# Designing a minibinder for a Herbaspirillum acyltransferase

This site asks a binder to satisfy an exposed strand edge, cover a hydrophobic patch on a helix, and accommodate the charged side chains around both. It belongs to the RTX toxin-activating lysine-acyltransferase from Herbaspirillum. All structures and outcomes here are computed rather than measured, so real binding may differ.

Target sequence: MADFGDVLALAQRSKVQAHYPLAILRARIFPSLWTHQYLILRKQGKAVAFINWAWLSEELSERYRHSQCYIAPEQWNSGHCLWFMEMLGSEYLGELLLGLRKIIPRDTLAHWHEIKEIGAHSGRVRTASFGPFPKSTE

Starting minibinder, 69 residues: MNKIYIEYDNDDYIYKIIFDDDDDDDDIITATLYVIEGGKVREIDKKRVPKSGLNDVLNEYLKIIDSLS

Predicted starting complex, target first:
Amino acid sequence: MADFGDVLALAQRSKVQAHYPLAILRARIFPSLWTHQYLILRKQGKAVAFINWAWLSEELSERYRHSQCYIAPEQWNSGHCLWFMEMLGSEYLGELLLGLRKIIPRDTLAHWHEIKEIGAHSGRVRTASFGPFPKSTE
Amino acid sequence: MNKIYIEYDNDDYIYKIIFDDDDDDDDIITATLYVIEGGKVREIDKKRVPKSGLNDVLNEYLKIIDSLS
Repeated sequence: MADFGDVLALAQRSKVQAHYPLAILRARIFPSLWTHQYLILRKQGKAVAFINWAWLSEELSERYRHSQCYIAPEQWNSGHCLWFMEMLGSEYLGELLLGLRKIIPRDTLAHWHEIKEIGAHSGRVRTASFGPFPKSTE
Repeated sequence: MNKIYIEYDNDDYIYKIIFDDDDDDDDIITATLYVIEGGKVREIDKKRVPKSGLNDVLNEYLKIIDSLS
């Protein structure tokens, strides 16, 4: 519960998430707290960054890729397709990635919808992976 | 330790950012930025940074990708 309050306070400092209705922000944070599918970065006792994720079925992953559709709380661990759902404190993304690689299984491909500014949307899905690249046969 | 690979797929280009641990120093990461165009791979930048510098180098690479897109 302390983590939820810290994440909400961090969201109030965010350029984009500060403008979300609270019900929306809770819906995108709460499921991860129960499944422990989140990471908080703290500096001097304060939360400075947060990222959470869902493990979606192939069917839900394809639907979410095209529409950012609602994902019910029980679906946040419904499969093997990894999606980052919310990210706060983007200036700390490098440190978040270092934390994530300790948690995310090797050879896992992760996806997210890129949102850069209030009222703007790139419309692009980005990817990251954690693990060895397939070897080149050079 | 797992490597971290980040891909930015734009219409004509694919950019890849790779973070890889240094064999000799647990605090050092080798950061590499590639561009891939039509199957051809070109290295844009490669440097060794401490883990404390990872946020800055990632932001640098994202700015380069934005300027090239």

The binder's first strand pairs with the target strand around Thr127 and Ser129, while its helix lies against target Leu93, Gly94 and Leu98. Each mutant is made from the best design so far and compared with it.

## N2I

Binder Asn2, in the opening loop, hydrogen-bonds to and rests against target Arg106, and its backbone bonds to Arg101. The N2I mutant, set against the starting design, is predicted to be a much weaker binder. It has no reliable placement, perhaps because isoleucine lacks the amide's hydrogen bonding.

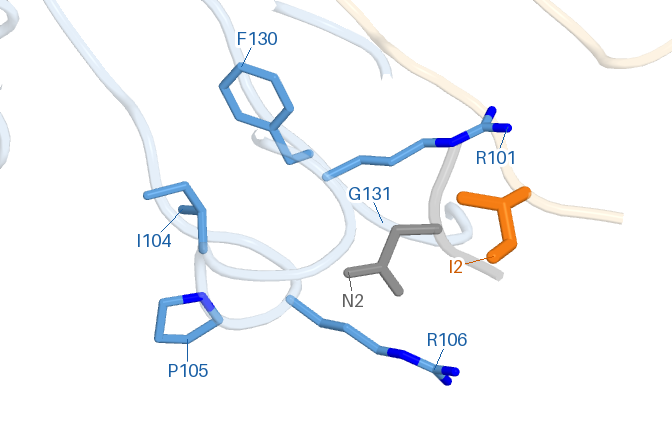
N2I, with the old side chain gray, the new one orange, and target residues including Arg101 and Arg106 blue. Dashes in these pictures mark polar contacts in a single prediction; only those that persist from model to model count as bonds in the text.

## Y8D

Tyr8, on the binder's first strand, lies against target Arg126. The model suggests that Y8D leaves affinity far lower than before. No dependable binding mode emerges, so a small acid seems a poor substitute for the ring, even beside arginine.

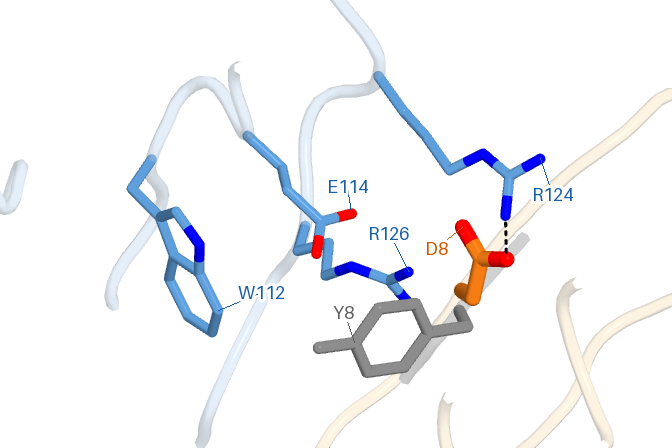
Y8D with target Trp112, Glu114, Arg124 and Arg126.

## E7V

Binder Glu7 pairs backbone to backbone with target Thr127. Here E7V is examined, and predicted binding is greatly diminished. The mutant's position is uncertain. Valine normally suits strands and offers the same backbone, so that contact does not explain the loss.

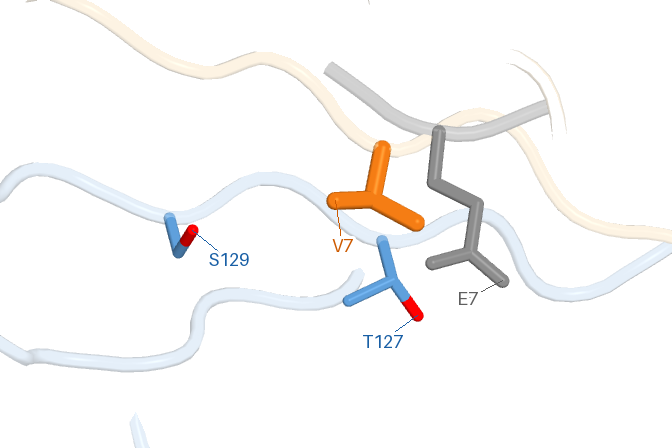
E7V with target Thr127 and Ser129.

## K16S

Lys16, on the binder's second strand, has no consistent contact with the target. The K16S mutant is expected to bind far worse. The model cannot place it reliably; an effect on the binder's own fold is possible, but the contacts offer no explanation.

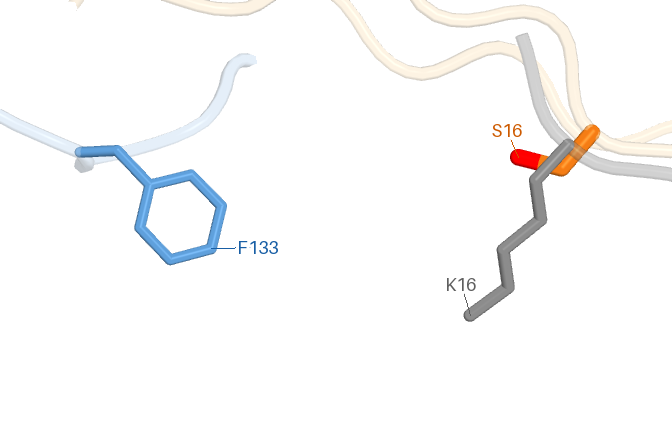
K16S with target Phe133.

## N2G

Glycine removes the binder Asn2 side chain that meets target Arg106. For N2G, predicted binding is lower. Gly2 only grazes target Arg101. Binder Asn10 and Asn55 gain hydrogen bonds to target Arg124 and Glu91, respectively, but binder Asp9 loses its bond to target Arg126. A looser loop may let the strand shift.

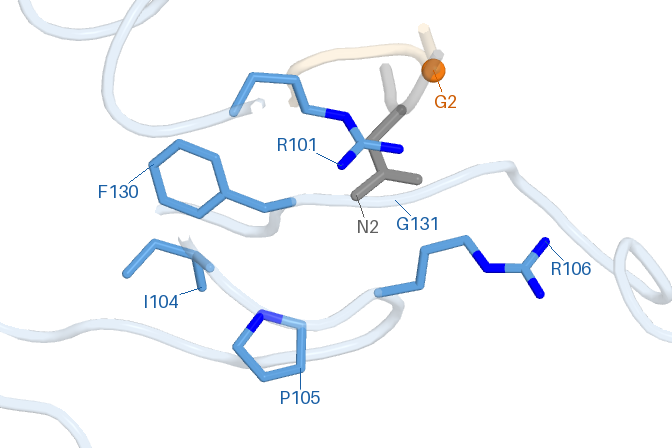
N2G with target Arg101, Arg106 and their neighbours.

## N55L

Asn55, on the binder's helix, nestles against target Glu91, Tyr92 and Glu95, hydrogen-bonding to the Gly94 and Glu95 backbone and the Glu95 side chain. Consider N55L, which sharply worsens modelled binding. No clear arrangement results, plausibly because leucine cannot satisfy the backbone groups near the start of the target helix.

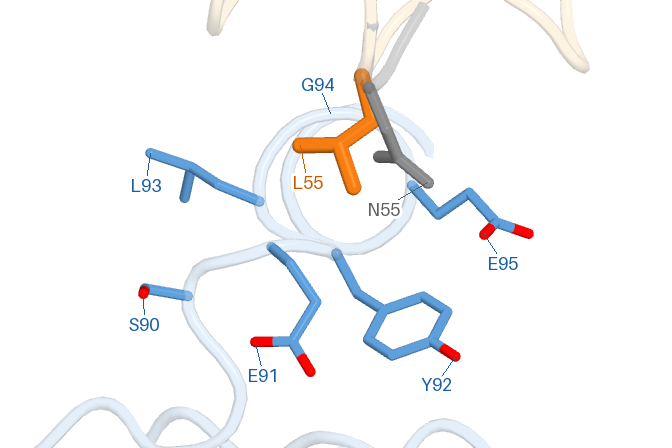
N55L laid onto the earlier design's pose, with target Ser90 through Glu95.

## N2F

An aromatic ring replaces binder Asn2, the partner of target Arg101 and Arg106. Set against the best design so far, still the start, N2F is a weaker binder in the prediction. Its placement is unsettled. As with isoleucine and glycine, the missing amide may be responsible.

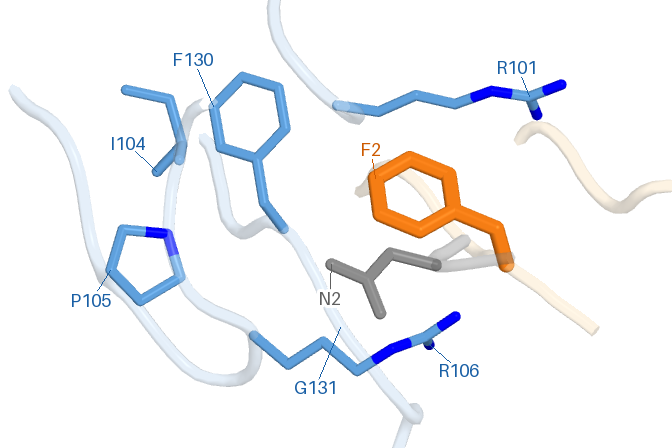
N2F with target Arg101, Arg106 and their neighbours.

## D21S

Asp21, on the binder's second strand, forms a salt bridge with target Arg101. The model suggests that D21S leaves affinity much lower. The complex is poorly defined. Losing the acid may leave the repulsion between binder Lys51 and target Arg101 unbalanced.

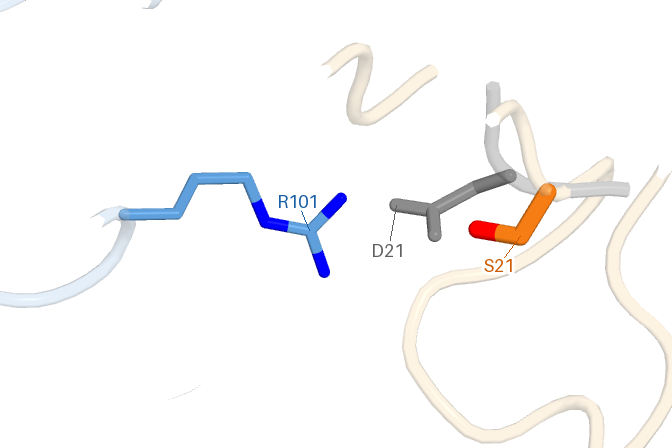
D21S with target Arg101.

## I6L

Ile6, on the binder's first strand, only brushes target Leu97, Trp112, Thr127 and Ala128. With I6L, computed binding is greatly enhanced, and the mutation is carried forward. Leu6 settles against target Leu97 and Ala128. Leucine has the same volume but branches farther from the backbone, which probably fits this hydrophobic patch more closely.

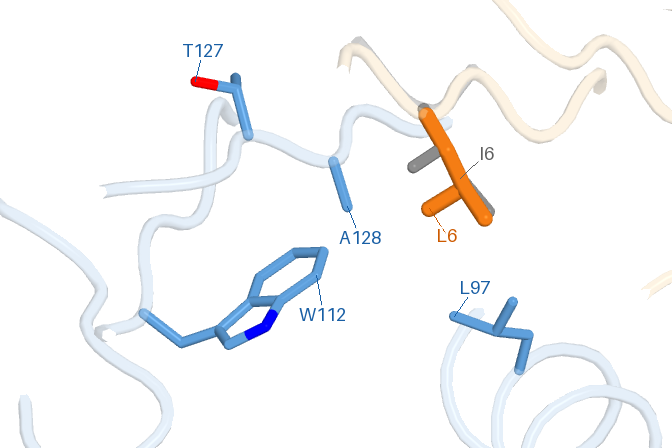
I6L with target Leu97, Trp112, Thr127 and Ala128.

## Y8E

Glutamate replaces binder Tyr8, which still leans on target Arg126. The Y8E mutant is expected to bind far worse than the I6L design. It finds no convincing position, suggesting that a longer acid cannot stand in for the ring either.

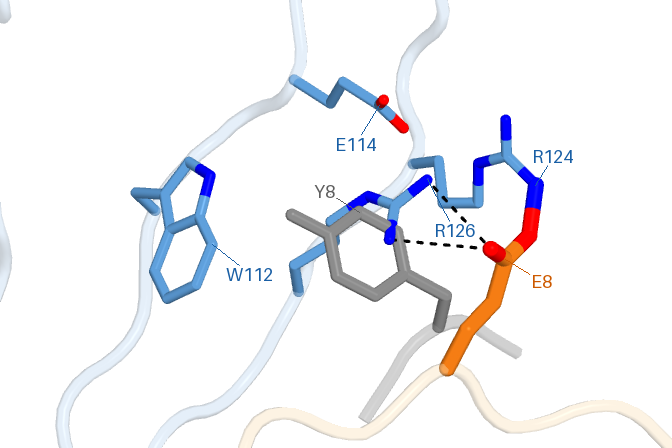
Y8E with target Trp112, Glu114, Arg124 and Arg126.

## Y5T

Binder Tyr5 pairs its backbone with target Ser129 and rests against Phe133. For Y5T, predicted binding is about steady, and tyrosine is kept. Thr5 preserves the pairing but gives up target Phe133, while binder Ile4 loses touch with target Leu98. The backbone seems to matter more here than the ring.

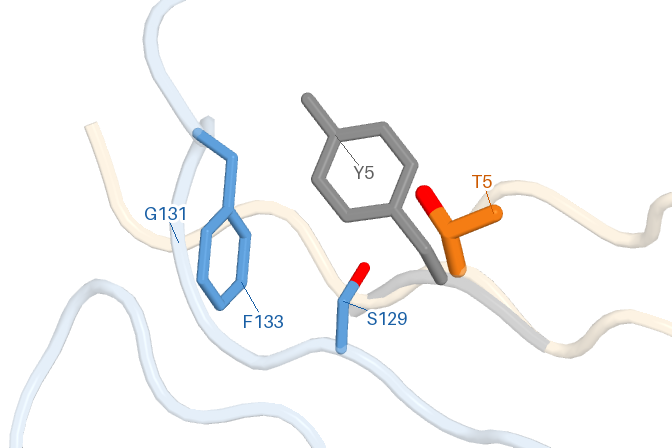
Y5T with target Ser129, Gly131 and Phe133.

## Y8L

Leucine offers an aliphatic surface where binder Tyr8 meets target Arg126. Consider Y8L, which greatly worsens binding in the model. Leu8 still touches that arginine, so contact alone is insufficient. A flat aromatic face may suit the guanidinium group, although the contacts do not establish this.

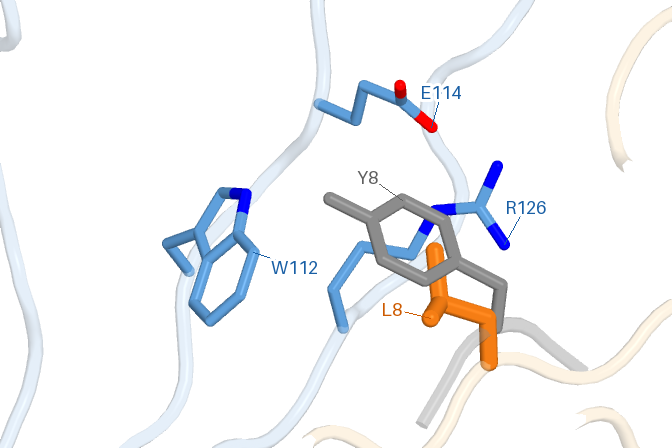
Y8L with target Trp112, Glu114 and Arg126.

## E7D

Aspartate shortens binder Glu7, the backbone partner of target Thr127. Set against the best design so far, E7D is predicted to be a weaker binder. Asp7 keeps the pairing and adds a hydrogen bond to that threonine. Target Arg126 gains a salt bridge to binder Asp9 but loses its bond to binder Asn10. Aspartate's low strand preference may outweigh the gains.

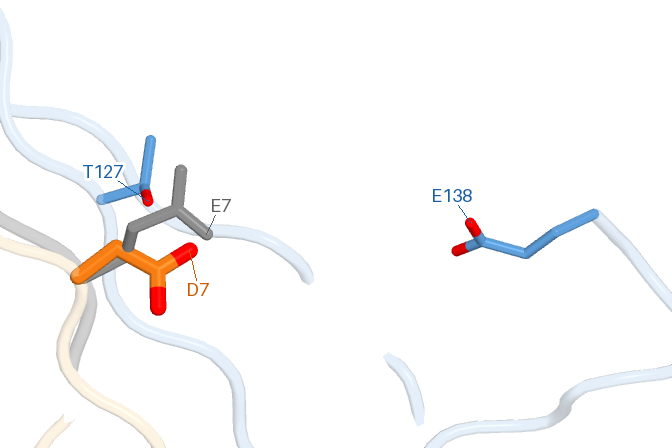
E7D with target Thr127 and Glu138.

## M1S

Met1, at the binder's tip, skims target Arg106, Gly131 and Pro132. The model suggests that M1S leaves affinity higher than before, and it joins I6L in the best design so far. Ser1 merely grazes target Pro132, so no new contact explains the gain. A small polar residue may simply suit an exposed terminus.

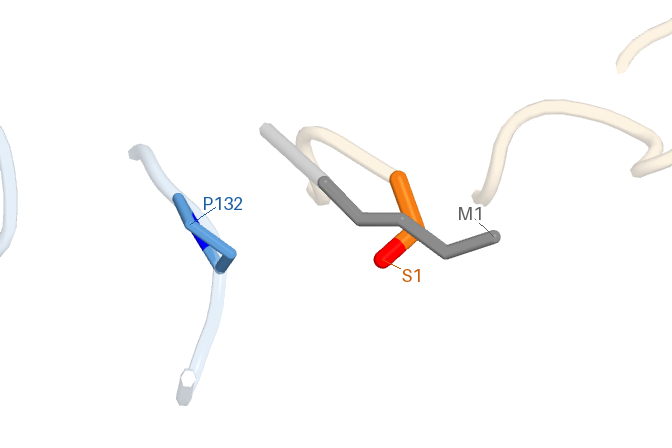
M1S with target Pro132.

## E7T

Here E7T is examined, putting threonine where binder Glu7 pairs with target Thr127. Predicted binding is diminished by it. The pairing survives, but binder Asn55 no longer rests against target Glu95. Since valine and aspartate also fall short, glutamate's length may matter.

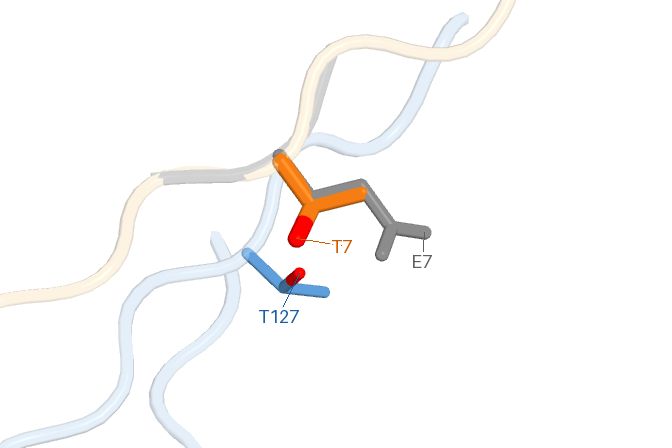
E7T with target Thr127.

## L62K

Leu62, on the binder's helix, makes no lasting contact with the target. The L62K mutant is expected to bind far worse. Lys62 forms a salt bridge with target Glu114, while binder Asn10 loses its bond to target Arg126. Leucine may support the binder's own packing in a way that an ion pair cannot repay.

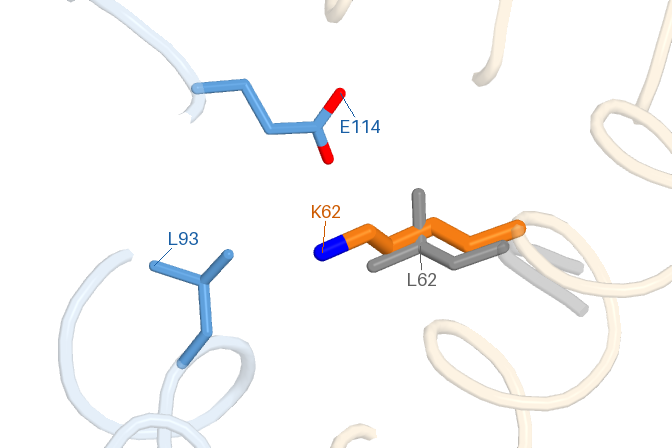
L62K with target Leu93 and Glu114.

## N10W

Asn10, ending the binder's first strand, hydrogen-bonds to target Arg126. For N10W, computed binding is far lower. No trustworthy complex emerges; the bulky indole probably forfeits that bond and may crowd the site.

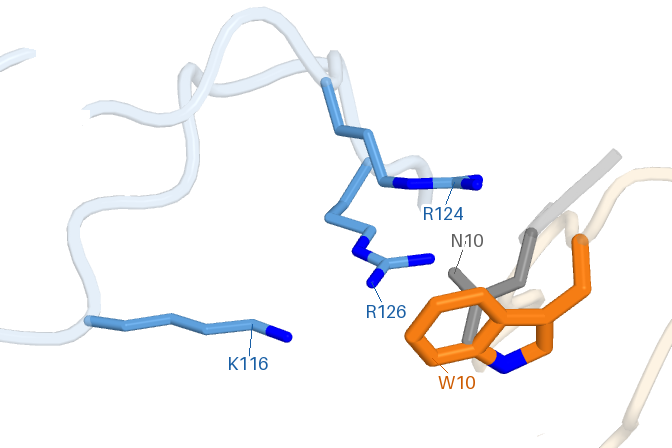
N10W with target Lys116, Arg124 and Arg126.

## Y8E with Ser1 in place

Binder Tyr8 continues to lie against target Arg126 in the design carrying M1S and I6L. Consider Y8E on this background, where it again severely worsens predicted binding. Placement is once more uncertain, consistent with a continuing need for the ring.

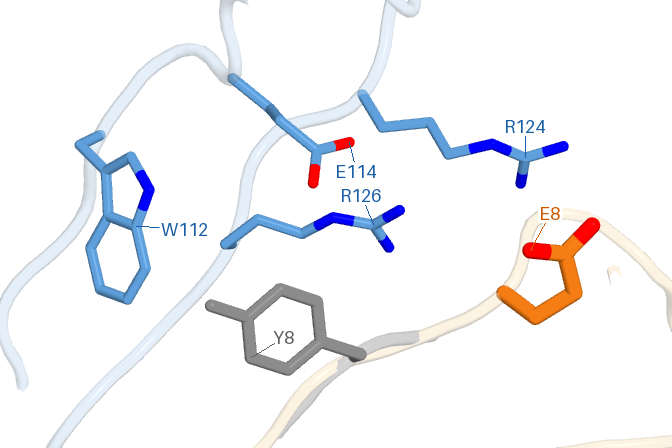
Y8E laid onto the earlier design's pose, with target Trp112, Glu114, Arg124 and Arg126.

## D21E

Glutamate lengthens binder Asp21, the salt-bridge partner of target Arg101. Set against the best design so far, D21E is modelled as a weaker binder. The bridge persists, so the contacts do not explain the decline, though a more flexible side chain may cost more to hold in place.

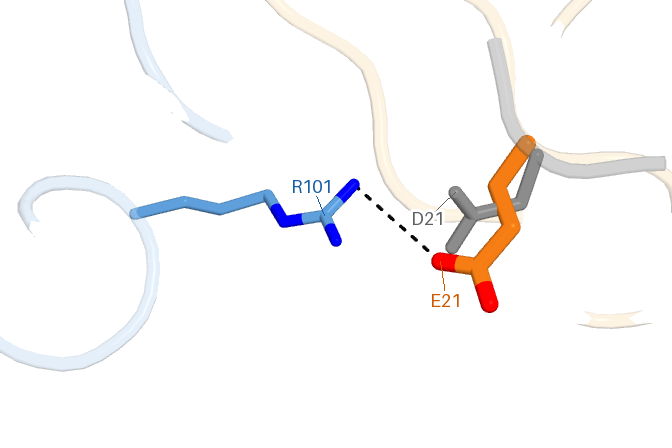
D21E with target Arg101.

## The design with M1S and I6L

The best design overall carries M1S and I6L. It is predicted to bind far better than the start, with a confidently modelled interface.

Final sequence: SNKIYLEYDNDDYIYKIIFDDDDDDDDIITATLYVIEGGKVREIDKKRVPKSGLNDVLNEYLKIIDSLS

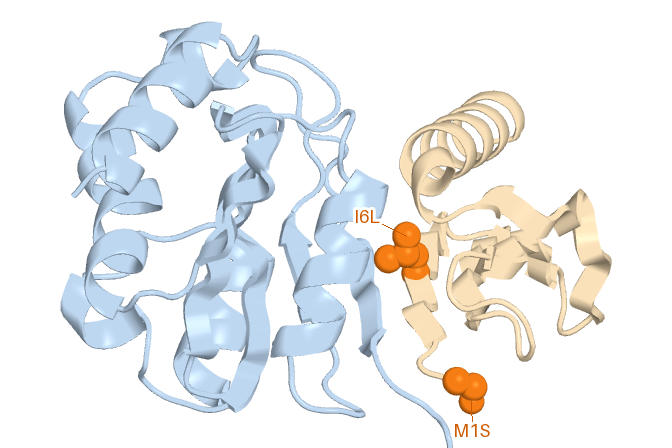
The whole final complex, with the target pale blue, the binder pale orange, and binder Ser1 and Leu6 as orange spheres.

## What this target wants from a binder

The predictions favor a strand whose backbone at binder positions 3, 5 and 7 pairs with target Gly131, Ser129 and Thr127. Binder Ile4, Leu6, Leu54 and Leu58 cover the hydrophobic patch, with leucine strongly preferred to isoleucine at position 6. Position 5 accepts tyrosine or threonine, position 7 prefers glutamate among the residues tried, and position 1 prefers serine to methionine.

Around this core, they favor closely fitted partners for the polar groups: binder Tyr8 and Asn10 for target Arg126, the short acid of binder Asp21 for target Arg101, and the amide of binder Asn55 for the start of the target helix. Asparagine is also preferred at binder position 2, although only its backbone bond to target Arg101 remains in the final model.

The predictions argue against trading these amides for hydrophobic groups, replacing the Tyr8 ring with an acid or leucine, or treating binder Lys16 and Leu62 as free to change because they lack steady target contacts. An added salt bridge or hydrogen bond does not by itself improve predicted binding.